The target is septation protein SpoVG from an unclassified Elusimicrobiota bacterium.

Target sequence: MEITEVRITPRPEEKLKAYVDITLDSCFVVHNIRIVKLEKGLRVFMPARKKEDGTYKEIAHPITSDFRKRLEEKILAAYETKSKEIA

Starting antibody Fv, numbered sequentially along each chain: VH: QVQLVQSGAEVKKPGSSVKVSCKASGGTSDDVVYSWVRQAPGQGLEWMGGIRLYKEEINYAQKFQGRVTITADESTSTAYMELSSLRSEDTAVYYCARRDIYYEKTPSGKLTVKEIWGQGTTVTVSS VL: QSALTQPASVSASPGQSITISCTGTSSNIGDDNDVSWYQQHPGKAPKLLIFDVSYRPSGVSHRFSGSKSGNTASLTISGLQAEDEADYYCSSEASSTRYVFGTGTKVTVL

Co-folded model of the target and the binder:
């Protein structure tokens, strides 16, 4: 499975740094991935549904370690590139 | 195999605080949840709160909001629970539980977990 | 925090099968919440038997199975053995950091 496009929409906020869209095999889009700044650095959060009690349940996510790592690396690399373009 | 070892039993006076530790050994996941659950004598299990380290997410049960603080020290693999303003109703065994989340292929596409519990810490609150 | 409803006790003879119910609402059991089952022997910590309704962690006997229909989850113990005499709790997990336990069921092996 190939990540064929990564689109970064930066946010000027303290914690939420970007929304991310990805395209898989040029045929499937995942919206509402987020880049969040935490104490330990940037993290990639999968899209989630907000439940009535205010908690979140992921609606799309990797199910293999190799794909999870490759996805996160590609997203963060695209974010770094986008950040340099607008700085 | 992951093991959790909790700090020893405590006897406390009403109005004081207690801090229970939970040290993990052997865990391998980078996505870990620590939960704190108590059980009063002859009673059922009561969830108090939890922390998911990867997301830096903490939640407390409403009953304990304002009295409980859950923290973790990743360098020592130790989780902590502090309960303040103790009352006699807080007499219970306090358990920590650790859930290691794994990104592994399953038939249903769900993530797999391993969950272990500490031995429990008895806290007695008496005048 | 509303507890999930379980029968107070269930008993059966060795070799029989039993089913323990765990009843919640459409906003927890009836929603997309994970459901887990725990076994607790006297004086011991709980042990995870089932998570995500029906998944058995490695090392848990195939005699334990879980299911869900509507607002009710069920744990089935087949081929009941003496060591199955314990307390059993269900739980509903809205997220990894928001939990509620059931009221507990004492299983007695006759």
């Amino acid at each position: 499975m190939e990540i064929t496009e990564v689109r970064i929409t930066p946010r000027p906020e303290e914690k939420l740094k970007a929304y991310v869209d990805i395209t898989l095999d040029s045929c499937f889009v995942v919206h509402n991935i987020r880049i969040v700044k935490l104490e330990k650095g940037l993290r990639v959060f999968m899209p989630a549904r907000k439940k009535e009690d205010g908690t979140y349940k992921e609606i799309a996510h990797p199910i293999t370690s190799d794909f999870r790592k490759r996805l996160e690396e590609k997203i963060l690399a695209a974010y770094e590139t986008k950040s340099k373009e607008i700085a | 195999q992951v093991q959790l070892v909790q700090s020893g039993a405590e006897v406390k006076k009403p109005g004081s605080s207690v801090k229970v530790s939970c040290k993990a050994s052997g865990g391998t996941s980078d996505d870990v949840v620590y939960s704190w659950v108590r059980q009063a004598p002859g009673q059922g299990l009561e969830w108090m709160g939890g922390i998911r380290l990867y997301k830096e997410e903490i939640n407390y049960a409403q009953k304990f909001q304002g009295r409980v603080t859950i923290t973790a020290d990743e360098s020592t693999s130790t989780a902590y629970m502090e309960l303040s303003s103790l009352r006699s109703e807080d007499t219970a065994v306090y358990y920590c539980a650790r859930r290691d989340i794994y990104y592994e292929k399953t038939p249903s596409g769900k993530l797999t977990v391993k969950e272990i519990w500490g031995q429990g810490t008895t806290v007695t609150v008496s005048s | 925090q509303s507890a999930l409803t379980q029968p107070a006790s269930v008993s059966a003879s060795p070799g029989q099968s039993i089913t323990i119910s765990c009843t919640g609402t459409s906003s927890n059991i009836g929603d997309d919440n994970d459901v887990s089952w725990y076994q607790q022997h006297p004086g011991k910590a709980p042990k995870l038997l089932i998570f995500d309704v029906s998944y058995r962690p490695s090392g848990v006997s195939h005699r334990f199975s879980g299911s869900k229909s509507g607002n009710t989850a069920s744990l089935t113990i087949s081929g009941l053995q003496a060591e199955d005499e314990a307390d059993y709790y269900c739980s509903s997990e809205a997220s990894s950091t928001r939990y509620v336990f059931g009221t507990g069921t004492k299983v007695t092996v006759l």

Every structure and outcome here comes from computational prediction, with nothing measured in an assay.

It is through VH p.Tyr54Arg/VL p.Asp32Glu that the binder is first modified, and its predicted affinity falls. VH Tyr54, in CDR-H2, rests against target Arg43 and Arg68 and hydrogen-bonds to Glu72, while VL Asp32 pairs with target Arg49 and Lys57. The variant cannot be placed reliably, though an arginine between two target arginines plausibly suffers repulsion. The starting design remains the running best.

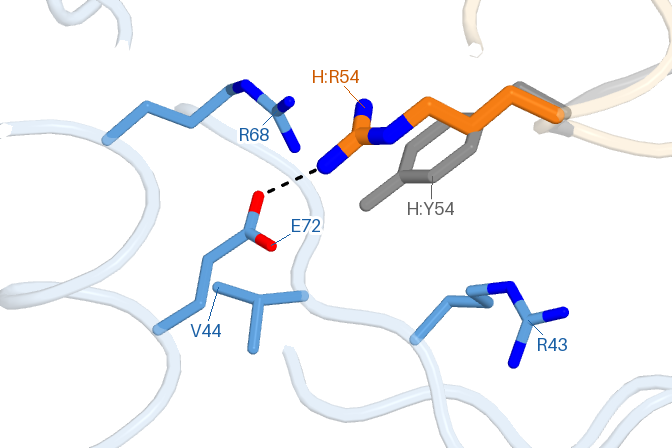
VH p.Tyr54Arg near target Arg43, Arg68 and Glu72, with the old side chain gray, the new one orange and target residues blue. Throughout, dashed lines are the polar contacts of just the one model drawn; a bond that most other predictions lack is treated as absent in the text.

As a result of VH p.Lys105Tyr/VL p.Ser95Ala, predicted affinity decreases sharply. VH Lys105, in CDR-H3, lies against target Ile63 and shares a backbone hydrogen bond with it; VL Ser95 only grazes the target. The variant's pose is uncertain, leaving the loss unexplained.

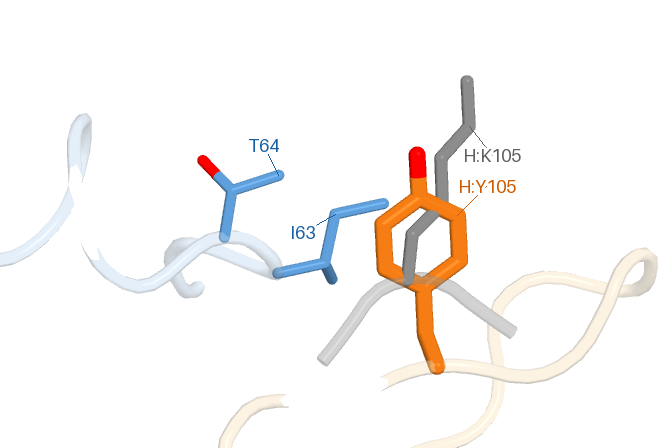
VH p.Lys105Tyr near target Ile63 and Thr64, with the variant laid onto the earlier pose.

The predicted binding verdict for VH p.Glu56Tyr/p.Glu104Asp is much worse. VH Glu56 contacts target Leu38 and Glu39 and hydrogen-bonds to the backbone of Glu39 and Lys40, whereas VH Glu104 merely brushes target Ile63. No dependable pose emerges, but a bulky ring may be unable to reproduce those backbone bonds.

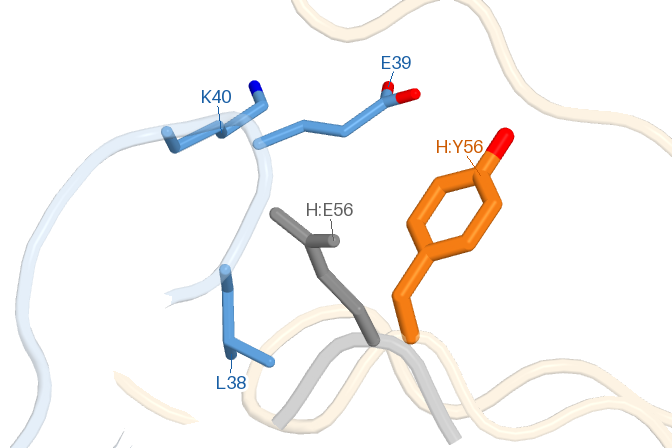
VH p.Glu56Tyr beside target Leu38, Glu39 and Lys40.

VH p.Lys55Tyr/VL p.Asn28Asp, compared with the running best, is predicted to enhance affinity greatly. VH Lys55 touches target Phe45 and forms a salt bridge with Glu58. Tyrosine lies against both and hydrogen-bonds to target Glu58 and the Met46 backbone, while VH Arg52 takes over the salt bridge. A ring with a polar tip seems well suited to this mixed surface. VL residue 28 makes no lasting contact, although its contribution cannot be separated. Both edits enter the running best.

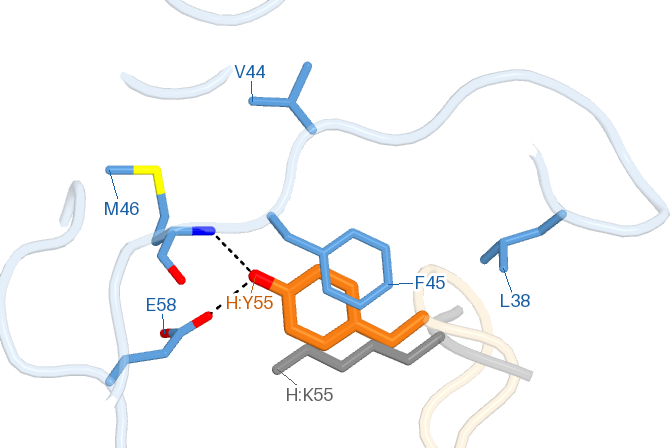
VH p.Lys55Tyr among target Phe45, Met46 and Glu58.

The VH p.Tyr103Phe/VL p.Ser95Arg change badly hurts predicted binding. VH Phe103 keeps the backbone bond to target Ile63 and adds one to Ser65. VL Arg95, in CDR-L3, reaches target Glu58 and His61, while VH Tyr55 stops packing against Glu58. The arginine may disturb that site, but the contacts hardly explain so large a loss.

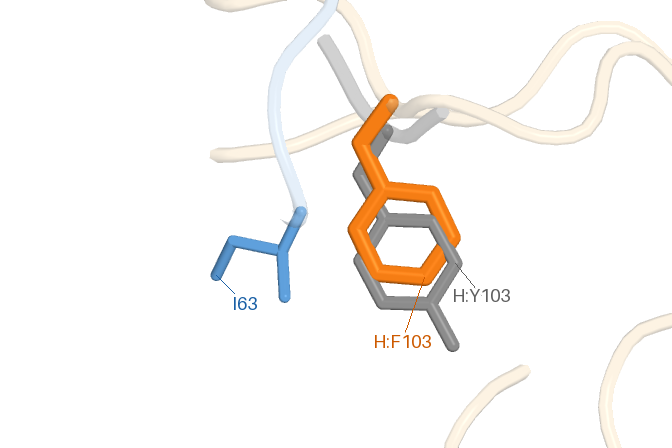
VH p.Tyr103Phe beside target Ile63.

It is through VH p.Tyr102Trp/VL p.Glu93Leu that the binder changes next, and its modelled affinity falls. VH Tyr102 lies along target Pro62 to Ser65 and Arg68; the larger tryptophan trades Ile63 for His61. VL Leu93 loses a faint contact with target Lys57. Removing an acid near that lysine could be costly, but neither edit is isolated.

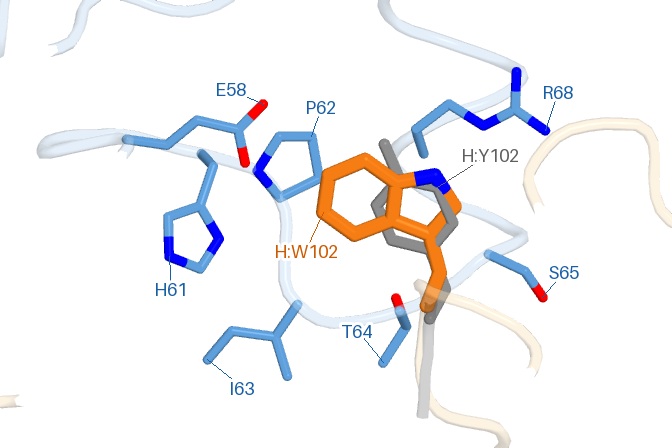
VH p.Tyr102Trp along target His61 to Ser65 and Arg68.

As a result of VH p.Tyr54Asn/p.Tyr55Lys, expected affinity decreases steeply. Both CDR-H2 rings go, along with any reliable pose. In the running best they cover target Arg43 and Phe45 and hydrogen-bond to Glu72, Glu58 and the target backbone, a combination that a short amide and a flexible lysine probably cannot supply.

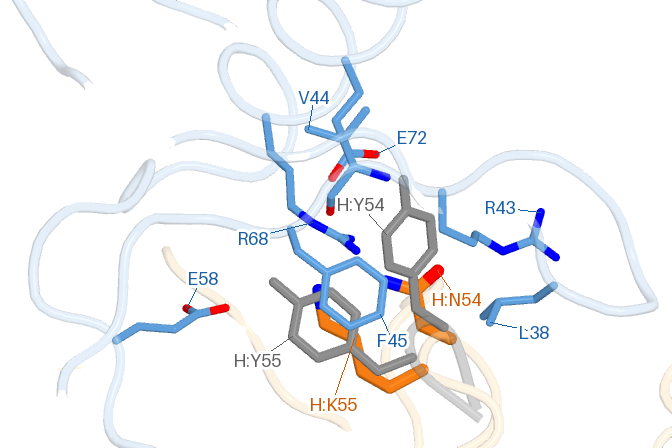
VH p.Tyr54Asn/p.Tyr55Lys near target Arg43, Phe45, Glu58 and Glu72.

For VH p.Ile101Gln/VL p.Asn33Asp, the predicted binding verdict is improved. In CDR-L1, VL residue 33 turns a hydrogen bond with target Lys51 into a salt bridge, adding charge at almost the same size. That plausibly suits this basic patch, though VH residue 101, without steady target contact before or after, could act indirectly. Both edits join the running best.

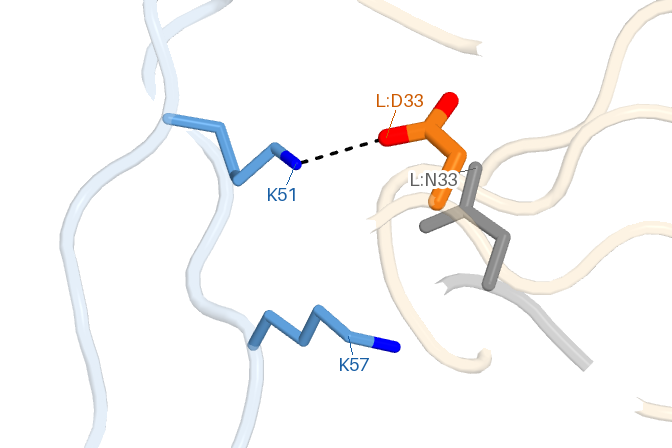
VL p.Asn33Asp near target Lys51 and Lys57.

VH p.Tyr55Phe/VL p.Arg98Thr, compared with the running best, is predicted to reduce affinity greatly. VH Phe55 still meets target Phe45 but, lacking the hydroxyl, loses the hydrogen bonds to Met46, Glu58 and Arg68. VL Thr98 gives up arginine's salt bridge with target Asp53. Either loss could matter.

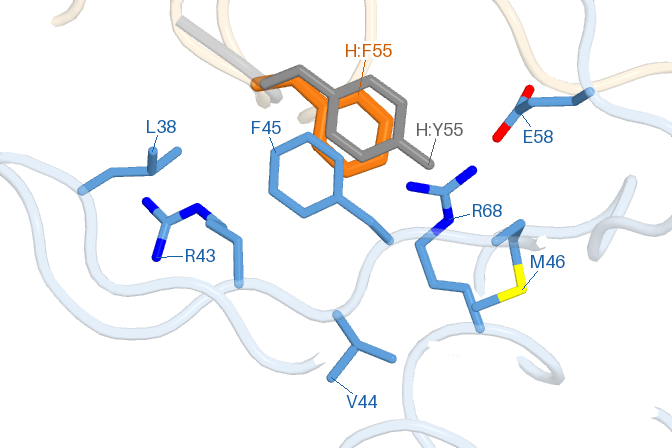
VH p.Tyr55Phe near target Phe45, Met46, Glu58 and Arg68.

The VH p.Tyr54Lys/VL p.Ser27Asn change severely hurts modelled binding. VH Lys54 forms a salt bridge with target Glu72, but sacrifices the ring's packing and puts positive charge beside Arg68. Neighboring VH Tyr55 loses its bonds to target Met46 and Glu58, and VL residue 27 loses its bond to target Glu52. The new ion pair apparently cannot compensate.

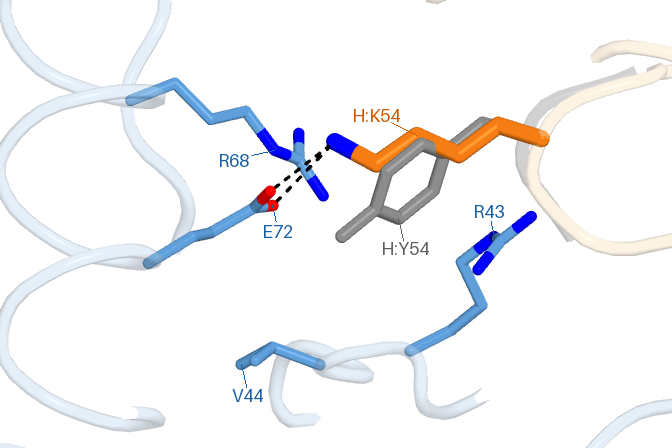
VH p.Tyr54Lys among target Arg43, Val44, Arg68 and Glu72.

It is through VH p.Tyr55Asn/VL p.Asp31Gly/p.Asp33Glu/p.Ala94Val that the binder is next altered, and its predicted affinity falls. VH Asn55 retains only the contact with target Phe45, and VL Gly31 forfeits salt bridges to target Arg49 and Lys51. VL Glu33 still pairs with that lysine, and VL Val94 adds a backbone bond to it. The losses seem to outweigh this gain.

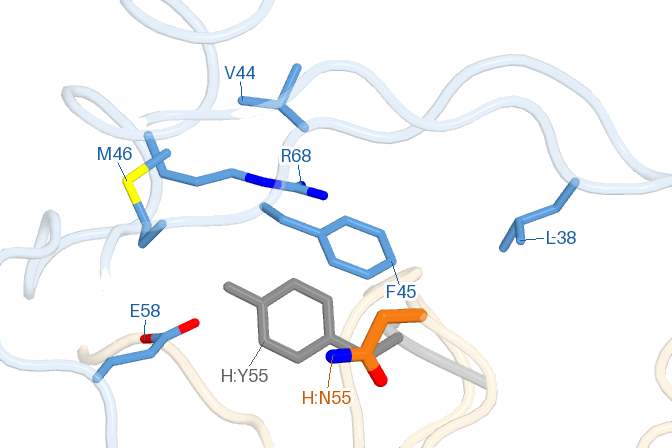
VH p.Tyr55Asn near target Phe45, Met46 and Glu58.

As a result of VH p.Tyr54Val/p.Glu56Asp, computed affinity decreases sharply. VH Val54 only skims the surface that tyrosine covers and loses the bond to target Glu72. VH Asp56 gains a salt bridge with target Lys40 but lets go of the backbone of that loop. Both replacements look too short for the original contacts.

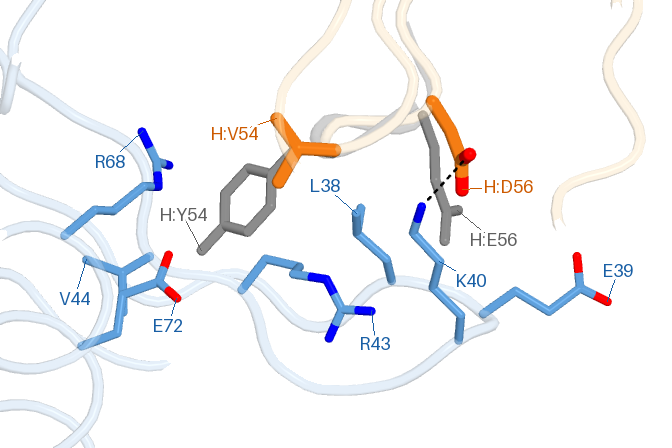
VH p.Tyr54Val/p.Glu56Asp near target Leu38 to Lys40, Arg43 and Glu72.

The predicted binding verdict for VH p.Tyr55Phe/p.Tyr102His is much worse. VH Phe55 again keeps only target Phe45, and the smaller VH His102 holds target Ser65 and Arg68 but loses Thr64. This second loss with phenylalanine suggests that the hydroxyl at VH 55 matters, although each comes with another edit.

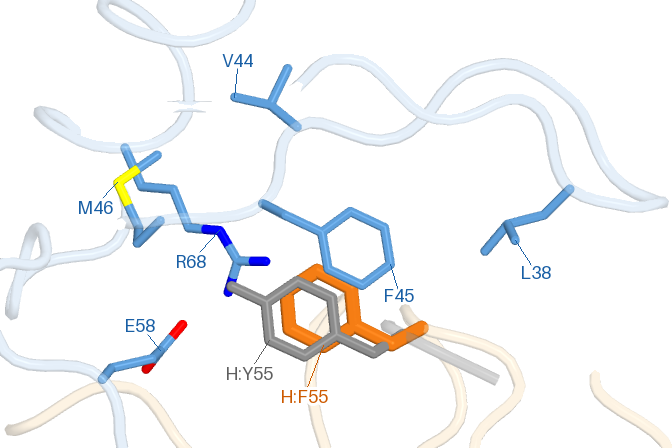
VH p.Tyr55Phe beside target Phe45, Met46 and Glu58.

VH p.Tyr103Asp/VL p.Asp34Glu, compared with the running best, is predicted to reduce affinity substantially. VH Asp103 bonds to the backbone of target Ile63 and Ser65 but no longer packs against Ile63, a poor neighbor for a carboxylate. VL Glu34 preserves the salt bridge with target Lys57. Lost packing may contribute, though it cannot explain the earlier Phe103 result.

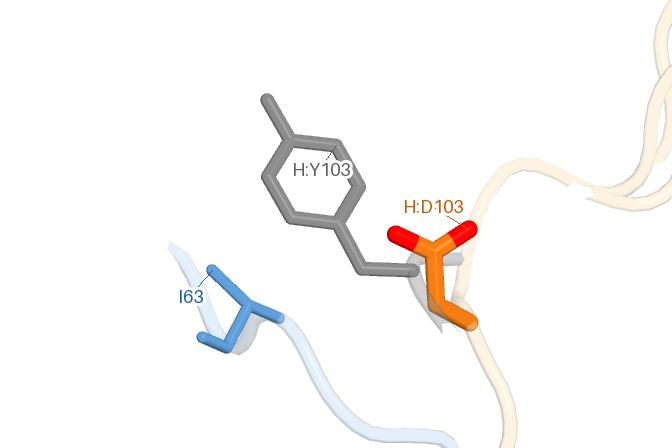
VH p.Tyr103Asp beside target Ile63.

The VH p.Tyr55Ile/p.Glu56Asp change greatly hurts predicted binding. VH Ile55 touches target Phe45 but has no polar group for Met46 or Glu58. VH Asp56 again exchanges its bonds to the target backbone for a salt bridge with Lys40. Hydrophobic contact and an ion pair seem poor substitutes for these hydrogen bonds.

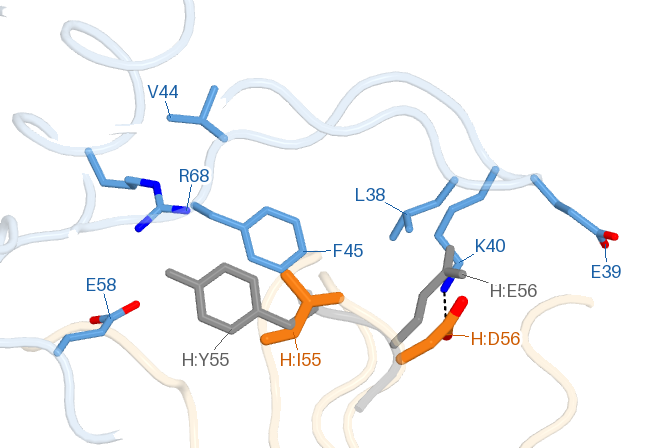
VH p.Tyr55Ile/p.Glu56Asp near target Glu39, Lys40, Phe45 and Glu58.

It is through VH p.Tyr55Thr/VL p.Pro57Ala that the binder is modified here, and its expected affinity falls. VH Thr55 meets target Phe45, but its hydroxyl makes none of tyrosine's bonds, presumably for lack of reach. Adjacent VH Glu56 also loses its hold on target Glu39. VL residue 57 has no steady contact either way, so the tyrosine's removal is the likelier cause.

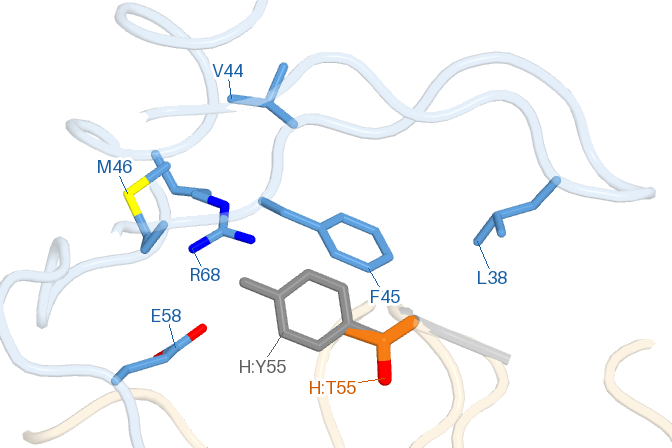
VH p.Tyr55Thr near target Phe45, Met46 and Glu58.

As a result of VH p.Glu104Ser/p.Lys105Arg/p.Val113Arg/VL p.Tyr55Arg, predicted affinity increases. None of these positions has a steady target contact in the running best, and only VH Arg105 gains one, against target Thr64. Nearby, VH Tyr102 gains a hydrogen bond to target Glu58 and packing against His61. CDR-H3 may be settling into a better fit, but no single edit can take the credit. All four are kept.

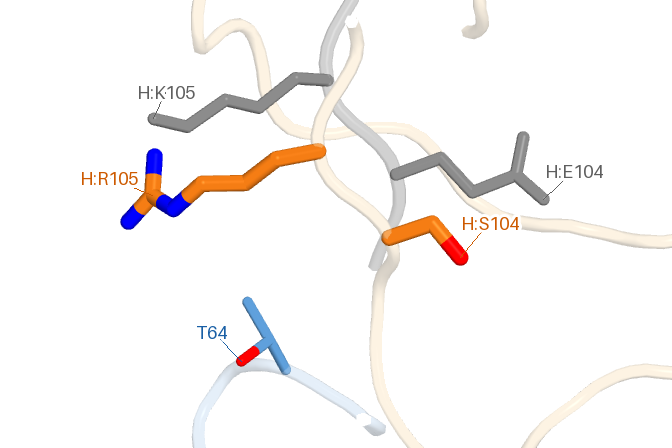
VH p.Glu104Ser/p.Lys105Arg near target Thr64.

This variant is the best overall and is predicted to bind far better than the start, with a confidently modelled interface. It carries VH p.Lys55Tyr/p.Ile101Gln/p.Glu104Ser/p.Lys105Arg/p.Val113Arg and VL p.Asn28Asp/p.Asn33Asp/p.Tyr55Arg.

Final sequence: VH: QVQLVQSGAEVKKPGSSVKVSCKASGGTSDDVVYSWVRQAPGQGLEWMGGIRLYYEEINYAQKFQGRVTITADESTSTAYMELSSLRSEDTAVYYCARRDQYYSRTPSGKLTRKEIWGQGTTVTVSS VL: QSALTQPASVSASPGQSITISCTGTSSDIGDDDDVSWYQQHPGKAPKLLIFDVSRRPSGVSHRFSGSKSGNTASLTISGLQAEDEADYYCSSEASSTRYVFGTGTKVTVL

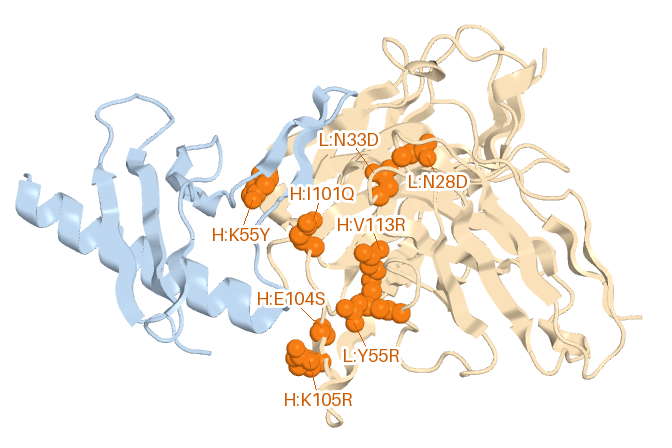
The final complex, with the target pale blue, the binder pale orange and side chains that differ from the start as orange spheres.

Against SpoVG, the predictions favor two tyrosines in CDR-H2: VH Tyr54 packs against target Arg43 and Val44 and bonds to Glu72, while VH Tyr55 covers target Phe45 and reaches Met46 and Glu58. Beside them, VH Glu56 holds the backbone of target Glu39 and Lys40, and VH Arg52 pairs with target Glu58. In CDR-H3, the predictions favor Tyr102 and Tyr103 along target His61 to Ser65, with VH Arg105 against target Thr64. Acids suit the basic patches, with VL Asp31 and Asp33 facing target Arg49 and Lys51, and VH Asp30 facing target Arg68 and Lys69.

Although edits are never tested singly, the predictions argue against basic or small residues at VH 54, against removing the hydroxyl or shortening the side chain at VH 55, and against shortening VH Glu56 or stripping acids from CDR-L1. A new salt bridge appears to be a poor trade when it costs ring packing or hydrogen bonds to the target's backbone.